# Fitting an antibody to a helical site on a DUF4359 protein

This site poses a mixed chemical problem. A largely nonpolar helical stretch lies beside polar and charged residues, so a binder must cover greasy side chains without leaving buried polar groups short of partners. The target is a DUF4359 domain-containing protein from Pseudomonadota, and the binder is an antibody Fv. All structures and binding effects here are computed, not measured.

Target: MKWIVLLLIIAGVAGYFTRPEEAVMREAANAVLSDPQSVSEGFESVATTLAGDRAYDNYYVAAKYNVTLDNQPVVTCWGAFTQVQCNRAADTRTGG

Starting Fv: VH: QVQLQESGPGLVAPSQSLSITCTVSGFSLTSSYINWVRQPPGKGLEWLGMIASTGRTLYNSALKSRLSISKDNSKSQVFLKMNSLHTDDTARYYCARIDGYAMDYWGQGTTLTVSS VL: DIVLTQSPASLSASVGETVTITCRASGNIYNFLAWYQQKQGKSPQLLVYSAKYLADGVPSRFSGSGSGTQYSLKINSLQPEDFGSYYCQHYYGKPITFGGGTKLEIK

Here is the predicted structure of the unmutated complex.
């Protein structure tokens, strides 16, 4: 029981100090945007770099980096323990 | 076929205002981004601004106080207006569409000369 | 604003030569870079987008490369129709800016 609590405290402290910073997550999101897989994604990427919005949300042991266009998600990244994983949403012009 | 064509006054006196119209065909202004770019004689390209599919505008910061971009989606027209003209505003003015990846379609341009 | 610096400003070369034009950005533009060709008296035409992909109809003797702040356009085996001016342009953030241009002339 008590060493489970100790392990959670250690994991929380480690997570806090290894949470990726905004610049790291921005670079990961830009890598996804700069390598579109279709013409539709290409247009979305250009539109997103010109008129899109970006947000970094700090959740202490993790962070979220969200890239949106017209309030629709384009790229969402999650970061924790020095790792960043990004997902590209379906083309925002089709609502997906 | 995608086409863009600029039309403007050709010659304007200093301190007056410019209005140039870009008429498009073969695509919808509700799904495209239109840019304005100018080129002084013998010089390079200068981005002026753009109007997004939603009507949102962005401007070159050096010219923002003198520029206005608007559009009429039903007429397939984009408008560039510039106030307080100077002789160094003499240039060829282009409209260009962003499609997919970059400015892939350009109009032929219209020449503006600012001279007394 | 991100400034694009092209070099050289002008270049003389013979048909059949290989030339390279460079574009340096004042900040990271993450491969959001295009290259345009403009022949005398004509509108610019897109050659390369996303730093490295050829636009439709562009001959394979053109190639783009680079990353971060350093980008290049290479033209292998120059043809008579390749002479003119070349511009880089970024589209990472606002405003869009162009390089100063490179004039490619026949030697």
């Amino acid at each position: 029981m008590k060493w489970i609590v100790l392990l959670l405290i250690i994991a929380g402290v480690a997570g806090y100090f290894t949470r990726p910073e905004e610049a790291v997550m921005r670079e990961a999101a830009n890598a996804v945007l700069s390598d579109p897989q279709s013409v539709s994604e290409g247009f979305e990427s250009v539109a997103t770099t010109l008129a899109g919005d970006r947000a970094y949300d700090n959740y202490y042991v993790a962070a979220k980096y969200n890239v949106t266009l017209d309030n629709q998600p384009v790229v969402t990244c999650w970061g924790a323990f020095t790792q960043v994983q990004c997902n590209r949403a379906a083309d925002t012009r089709t609502g997906g | 076929q995608v086409q863009l064509q600029e039309s403007g006054p050709g010659l304007v006196a200093p301190s007056q205002s410019l209005s140039i119209t870009c008429t498009v065909s073969g695509f919808s202004l509700t799904s495209s981004y239109i840019n304005w770019v100018r080129q002084p004689p013998g010089k390079g390209l200068e981005w002026l601004g753009m109007i997004a599919s939603t009507g949102r505008t962005l401007y070159n910061s050096a010219l923002k106080s003198r520029l206005s971009i608007s559009k009429d989606n039903s007429k397939s027209q984009v408008f560039l207006k510039m106030n307080s003209l100077h002789t160094d505003d003499t240039a060829r003015y282009y409209c260009a569409r962003i499609d997919g990846y970059a400015m892939d379609y350009w109009g032929q341009g219209t020449t503006l000369t600012v001279s007394s | 604003d991100i400034v694009l610096t092209q070099s050289p400003a002008s270049l003389s070369a013979s048909v059949g030569e290989t030339v390279t034009i460079t574009c340096r950005a004042s900040g990271n533009i993450y491969n959001f870079l295009a290259w345009y060709q403009q022949k005398q008296g004509k509108s610019p035409q897109l050659l390369v987008y996303s730093a490295k992909y050829l636009a439709d109809g562009v001959p394979s003797r053109f190639s783009g490369s680079g990353s971060g702040t350093q980008y290049s356009l290479k033209i292998n085996s120059l043809q008579p129709e390749d002479f003119g001016s070349y511009y880089c342009q970024h589209y990472y953030g606002k405003p869009i800016t162009f390089g100063g241009g490179t004039k490619l002339e026949i030697k």

Numbering is sequential along each chain. Each round mutates the current lead, initially the starting Fv, and is judged against it.

## Round 1: heavy-chain G100R / light-chain Y30L

Q: What does heavy-chain G100R / light-chain Y30L do?

A: Predicted binding is far weaker, so the lead stands. Heavy-chain G100, in CDR-H3, forms a backbone-to-backbone hydrogen bond with target F43, while light-chain Y30, in CDR-L1, lies against target E27 and N30. The variant cannot be placed reliably. Arginine may crowd the helix, or leucine may suit the polar patch poorly.

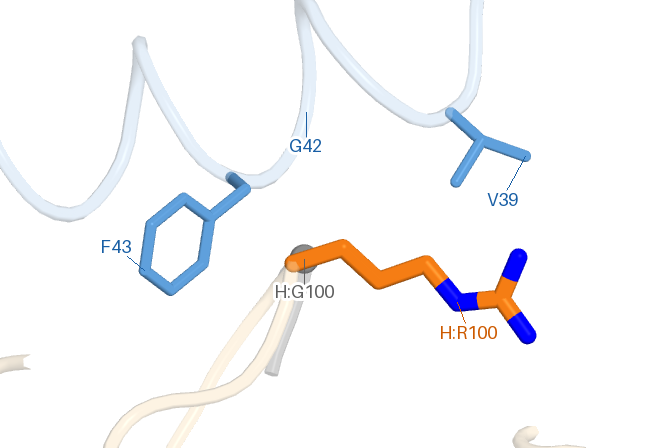
Heavy-chain G100R near target V39, G42 and F43, with the old side chain gray, the new orange and the target blue. Throughout, dashed lines are the polar contacts of just the one model drawn; a bond that most other predictions lack is treated as absent in the text.

## Round 2: light-chain Y92W

Q: How does light-chain Y92W fare?

A: It is expected to hurt and is dropped. The CDR-L3 tyrosine rests against target N30 and hydrogen-bonds to it. The variant's pose is uncertain, but tryptophan is bulkier and lacks the hydroxyl, which may spoil that pairing.

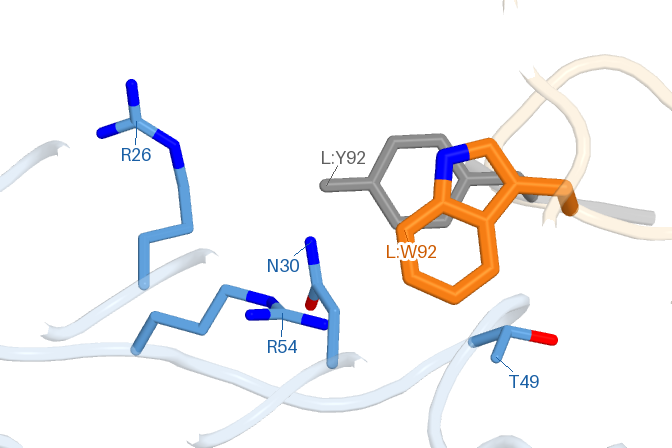
Light-chain Y92W with target R26, N30, T49 and R54.

## Round 3: heavy-chain A102I / light-chain K94R

Q: What follows from heavy-chain A102I / light-chain K94R?

A: Computed binding goes up, and both mutations join the lead. Heavy-chain position 102 only grazes target V46, before and after. Light-chain K94 merely brushes target L50, whereas arginine, a versatile donor, hydrogen-bonds to its backbone. Elsewhere, heavy-chain I98 gains contact with target F43, light-chain Y30 reaches target R26, and light-chain S50 bonds to the backbone of target S34. The arginine is a plausible contributor, though neither mutation is tested alone.

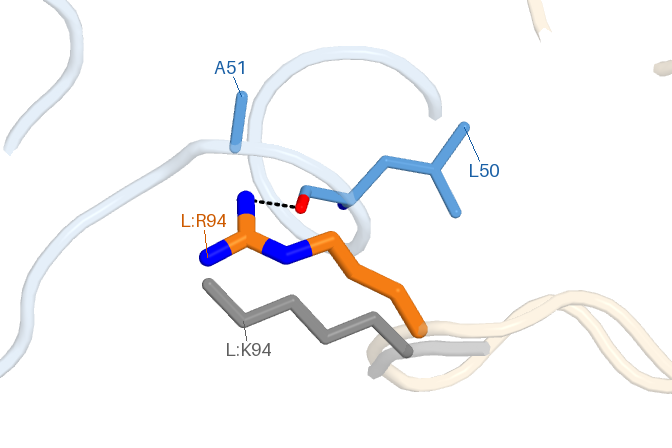
Light-chain K94R beside target L50 and A51.

## Round 4: heavy-chain Y101A/I102Y

Q: How does heavy-chain Y101A/I102Y compare with the current lead?

A: It is predicted to be strongly deleterious and is discarded. In this lead's model, heavy-chain Y101 skims target V39, G42 and V46, and heavy-chain I102 skims target V46. Such light contacts do not explain the loss, and the variant has no trustworthy pose. Moving the ring may reshape CDR-H3.

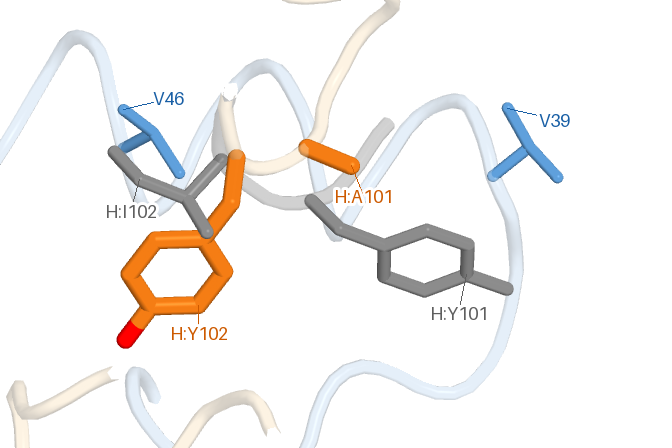
Heavy-chain Y101A/I102Y overlaid on the earlier design's pose, with target V39 and V46.

## Round 5: heavy-chain L58F

Q: What is the effect of heavy-chain L58F?

A: Predicted binding is stronger, making this the current lead. The CDR-H2 leucine hardly reaches target L50 and A51, whereas phenylalanine settles against A51. A broad ring probably covers that small nonpolar residue better. The gain comes despite light-chain Y30 losing contact with target R26.

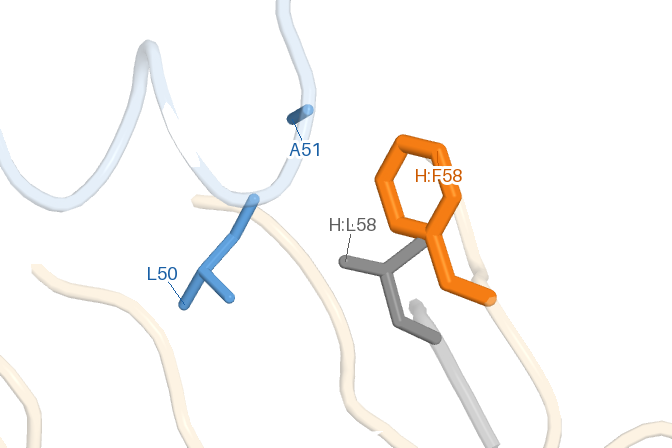
Heavy-chain L58F beside target L50 and A51.

## Round 6: heavy-chain M50F/G100I

Q: What happens with heavy-chain M50F/G100I?

A: Computed binding goes down sharply, and neither mutation is kept. Heavy-chain position 50, in CDR-H2, contacts target L50 either way. Isoleucine presses on target V39, G42 and F43, which glycine only brushes in this lead, and heavy-chain I98 shifts from target F43 to L50. Added bulk at either position may displace the helix, so more contact need not mean a better fit.

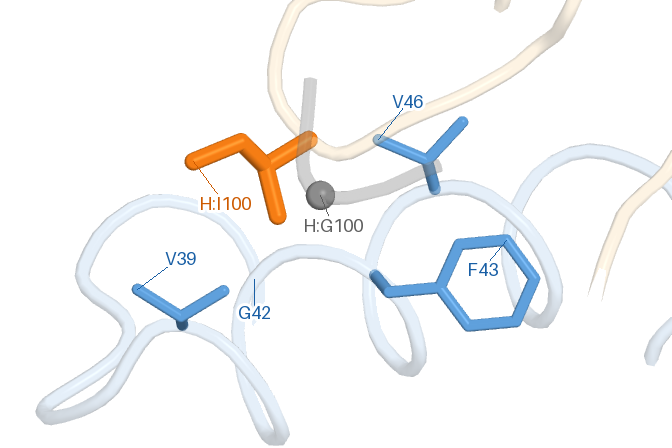
Heavy-chain G100I with target V39, G42, F43 and V46.

## Round 7: light-chain Y92R/R94N

Q: How does light-chain Y92R/R94N fare?

A: The pair is expected to hurt badly and is set aside. It replaces the CDR-L3 side chains that hydrogen-bond to target N30 and the backbone of target L50. No reliable pose emerges. Asparagine may be too short, and the new arginine may be repelled by target R26 and R54.

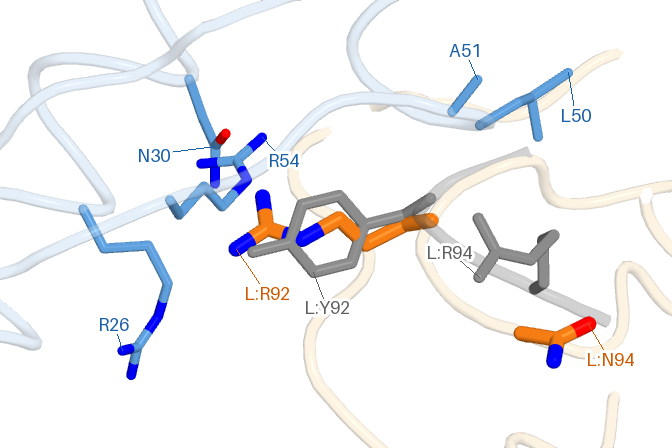
Light-chain Y92R/R94N overlaid on the earlier design's pose, with target R26, N30, L50, A51 and R54.

## Round 8: light-chain G93A

Q: What does light-chain G93A do?

A: Predicted binding is much weaker, so glycine stays. Its backbone hydrogen-bonds to the backbone of target T49, whereas alanine loses that bond and only grazes target T49 and L50. Even a methyl group appears to block the close approach, or to disfavor the loop shape it requires.

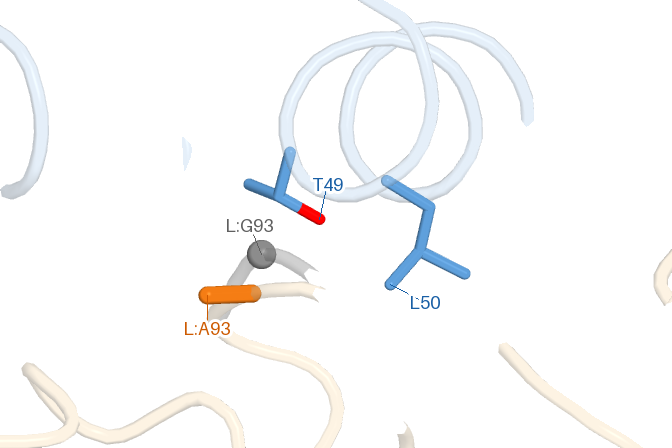
Light-chain G93A beside target T49 and L50.

## Round 9: light-chain I96M

Q: What is the effect of light-chain I96M?

A: It is predicted to be about neutral, and the lead keeps isoleucine. Both side chains rest on target L50, suggesting that this CDR-L3 position tolerates some variation in nonpolar shape.

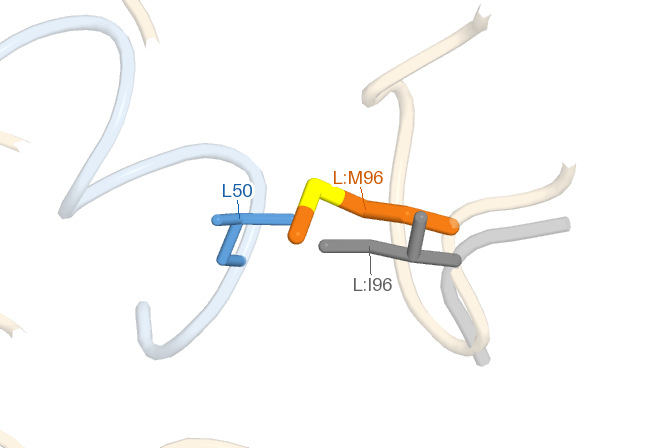
Light-chain I96M beside target L50.

## Round 10: heavy-chain F58Y / light-chain S50A

Q: What follows from heavy-chain F58Y / light-chain S50A?

A: The pair is expected to help, and both mutations are carried forward. Tyrosine keeps the ring against target A51, while light-chain position 50, in CDR-L2, only brushes target S34 before and after. These unchanged contacts do not explain the gain or reveal which mutation supplies it.

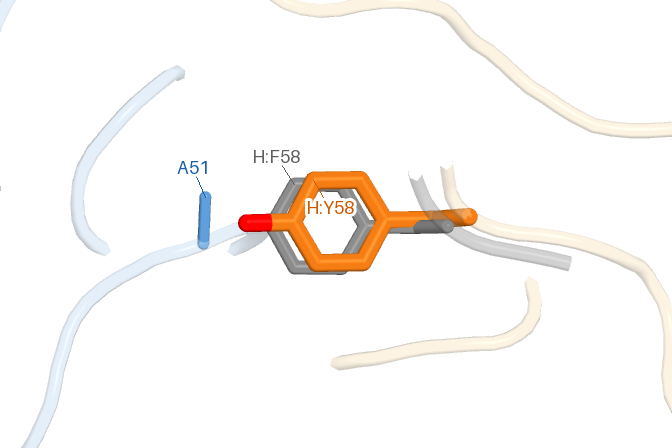
Heavy-chain F58Y beside target A51.

## Round 11: heavy-chain Y58I/I98Y

Q: How does heavy-chain Y58I/I98Y compare with the current lead?

A: Computed binding goes down steeply, so the lead is unchanged. Heavy-chain Y58 covers target A51, and heavy-chain I98 nestles against target F43 and V46. The variant's placement is uncertain. Losing the ring at 58 could undo the gain of round 5, and tyrosine may be too large for 98.

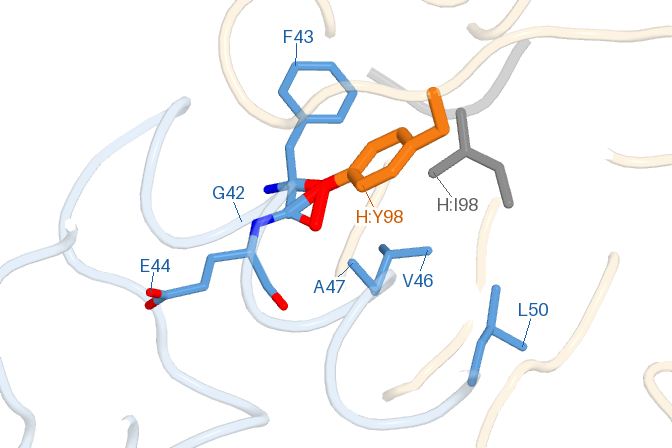
Heavy-chain I98Y with target G42, F43, E44, V46, A47 and L50.

## Round 12: heavy-chain S31Y/G100I

Q: What happens with heavy-chain S31Y/G100I?

A: Predicted binding is weaker, and the variant is dropped. Heavy-chain position 31, in CDR-H1, only skims target F43 with either residue. Isoleucine trades glycine's backbone hydrogen bond to target F43 for packing against target V39, G42 and F43. Heavy-chain Y101 loses contact with target G42, light-chain Y91 with target V46, and light-chain Y53 loses its hydrogen bond to target D35. As in round 6, bulk here may unsettle the wider interface.

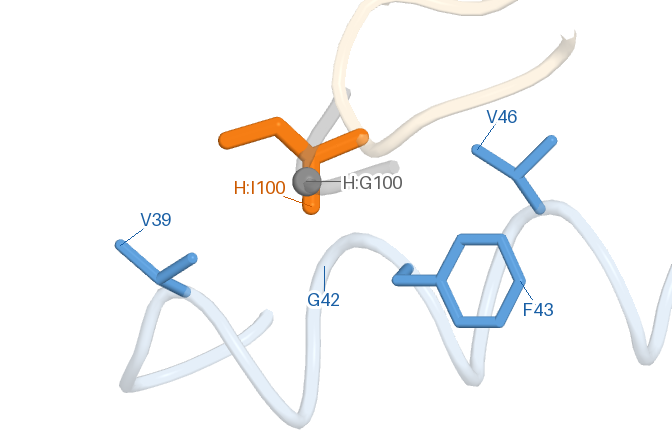
Heavy-chain G100I with target V39, G42, F43 and V46.

## Round 13: light-chain F32M/Y91G

Q: What does light-chain F32M/Y91G do?

A: It is predicted to be highly deleterious and is not kept. Light-chain F32, in CDR-L1, spans target N30, L33, S34 and T49. Light-chain Y91 lies against target V46, and its backbone hydrogen-bonds to target T49. The variant cannot be positioned confidently, but removing both rings probably strips away much packing surface.

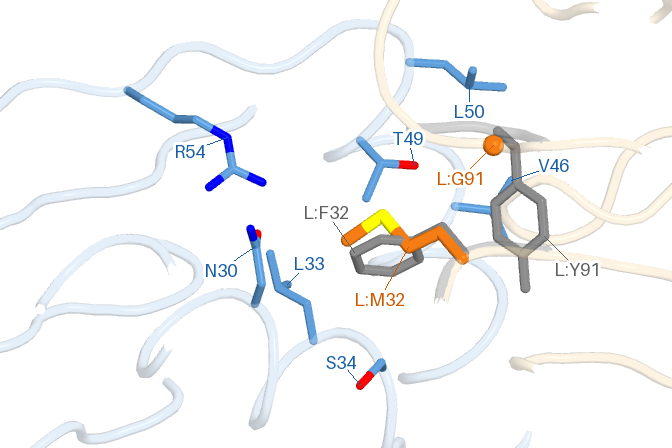
Light-chain F32M/Y91G overlaid on the earlier design's pose, with target residues including N30, L33, S34, V46 and T49.

## Round 14: heavy-chain D99V / light-chain F32Q

Q: How does heavy-chain D99V / light-chain F32Q fare?

A: This pair is expected to hurt greatly, and the lead stands. Heavy-chain D99 only grazes target F43, though it might support the shape of CDR-H3. Polar glutamine may be a poor substitute for the light-chain F32 ring against target L33 and its neighbors. Without a dependable pose, both explanations remain tentative.

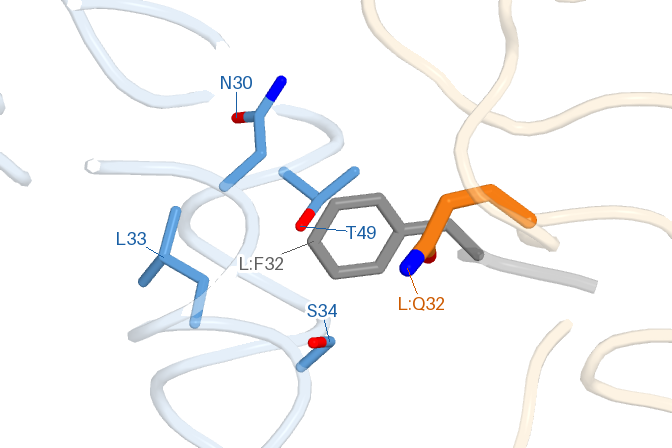
Light-chain F32Q with target N30, L33, S34 and T49.

## Round 15: heavy-chain I98V/I102W

Q: What is the effect of heavy-chain I98V/I102W?

A: Predicted binding is far weaker, so both isoleucines stay. Valine still contacts target F43 and V46. Tryptophan turns a glancing touch on target V46 into packing against V46 and L50, while light-chain Y92 loses its packing on target N30. The large ring may wedge the partners out of alignment, or valine may fill its space less well.

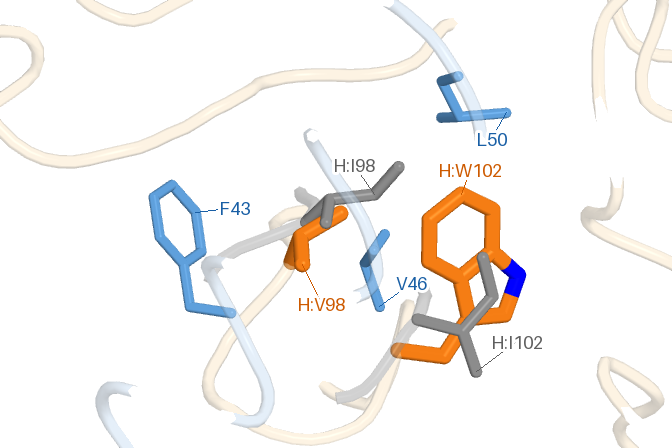
Heavy-chain I98V/I102W with target F43, V46 and L50.

## Round 16: heavy-chain Y58F / light-chain G93V

Q: What follows from heavy-chain Y58F / light-chain G93V?

A: Computed binding goes down a long way, and neither mutation is kept. Phenylalanine still covers target A51, but valine loses glycine's backbone hydrogen bond to target T49. Light-chain F32 also slips off target N30, although heavy-chain Y101 gains a bond to the backbone of target V39. Valine is the likelier cause, given round 8 and the presence of heavy-chain F58 in an earlier lead.

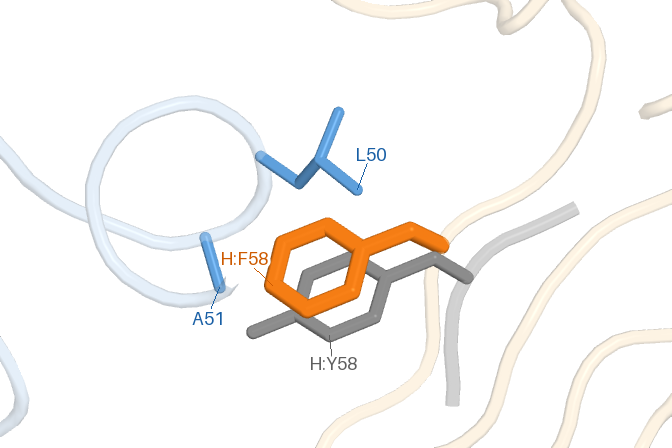
Heavy-chain Y58F beside target L50 and A51.

## The design with heavy-chain L58Y/A102I and light-chain S50A/K94R

The round 10 design is the best overall. Its predicted binding is far stronger than that of the starting Fv, and its interface is modelled with moderate confidence.

Final Fv: VH: QVQLQESGPGLVAPSQSLSITCTVSGFSLTSSYINWVRQPPGKGLEWLGMIASTGRTYYNSALKSRLSISKDNSKSQVFLKMNSLHTDDTARYYCARIDGYIMDYWGQGTTLTVSS VL: DIVLTQSPASLSASVGETVTITCRASGNIYNFLAWYQQKQGKSPQLLVYAAKYLADGVPSRFSGSGSGTQYSLKINSLQPEDFGSYYCQHYYGRPITFGGGTKLEIK

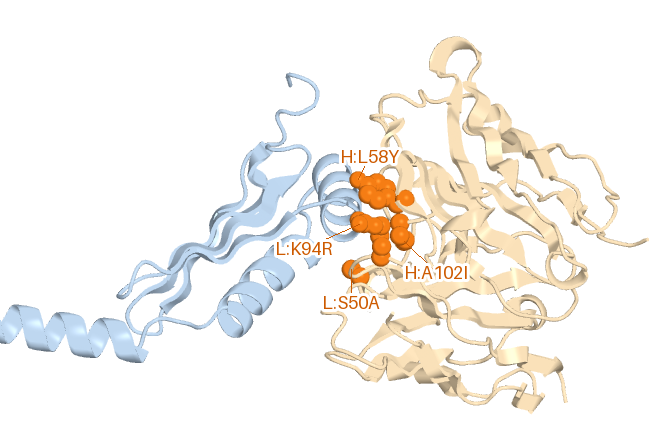
The final complex, with the target pale blue, the binder pale orange and side chains that differ from the start as orange spheres.

## What this target wants

The predictions favor nonpolar cover along the helix: heavy-chain Y33 and I98 around target F43, heavy-chain Y101 near target V39, and light-chain Y91 on target V46. Heavy-chain M50 and isoleucine or methionine at light-chain 96 meet target L50, while an aromatic ring at heavy-chain 58 suits target A51.

Around target N30, they favor keeping the light-chain rings Y30, F32 and Y92, with tyrosine preferred to tryptophan at 92. Light-chain Y53 and R94 supply hydrogen bonds to target D35 and the backbone of target L50.

Where the backbones meet, they favor glycine, clearly at light-chain 93 and probably at heavy-chain 100. Paired mutations also caution against removing interface rings or adding large aromatics at heavy-chain 98 and 102, although they leave individual effects unresolved.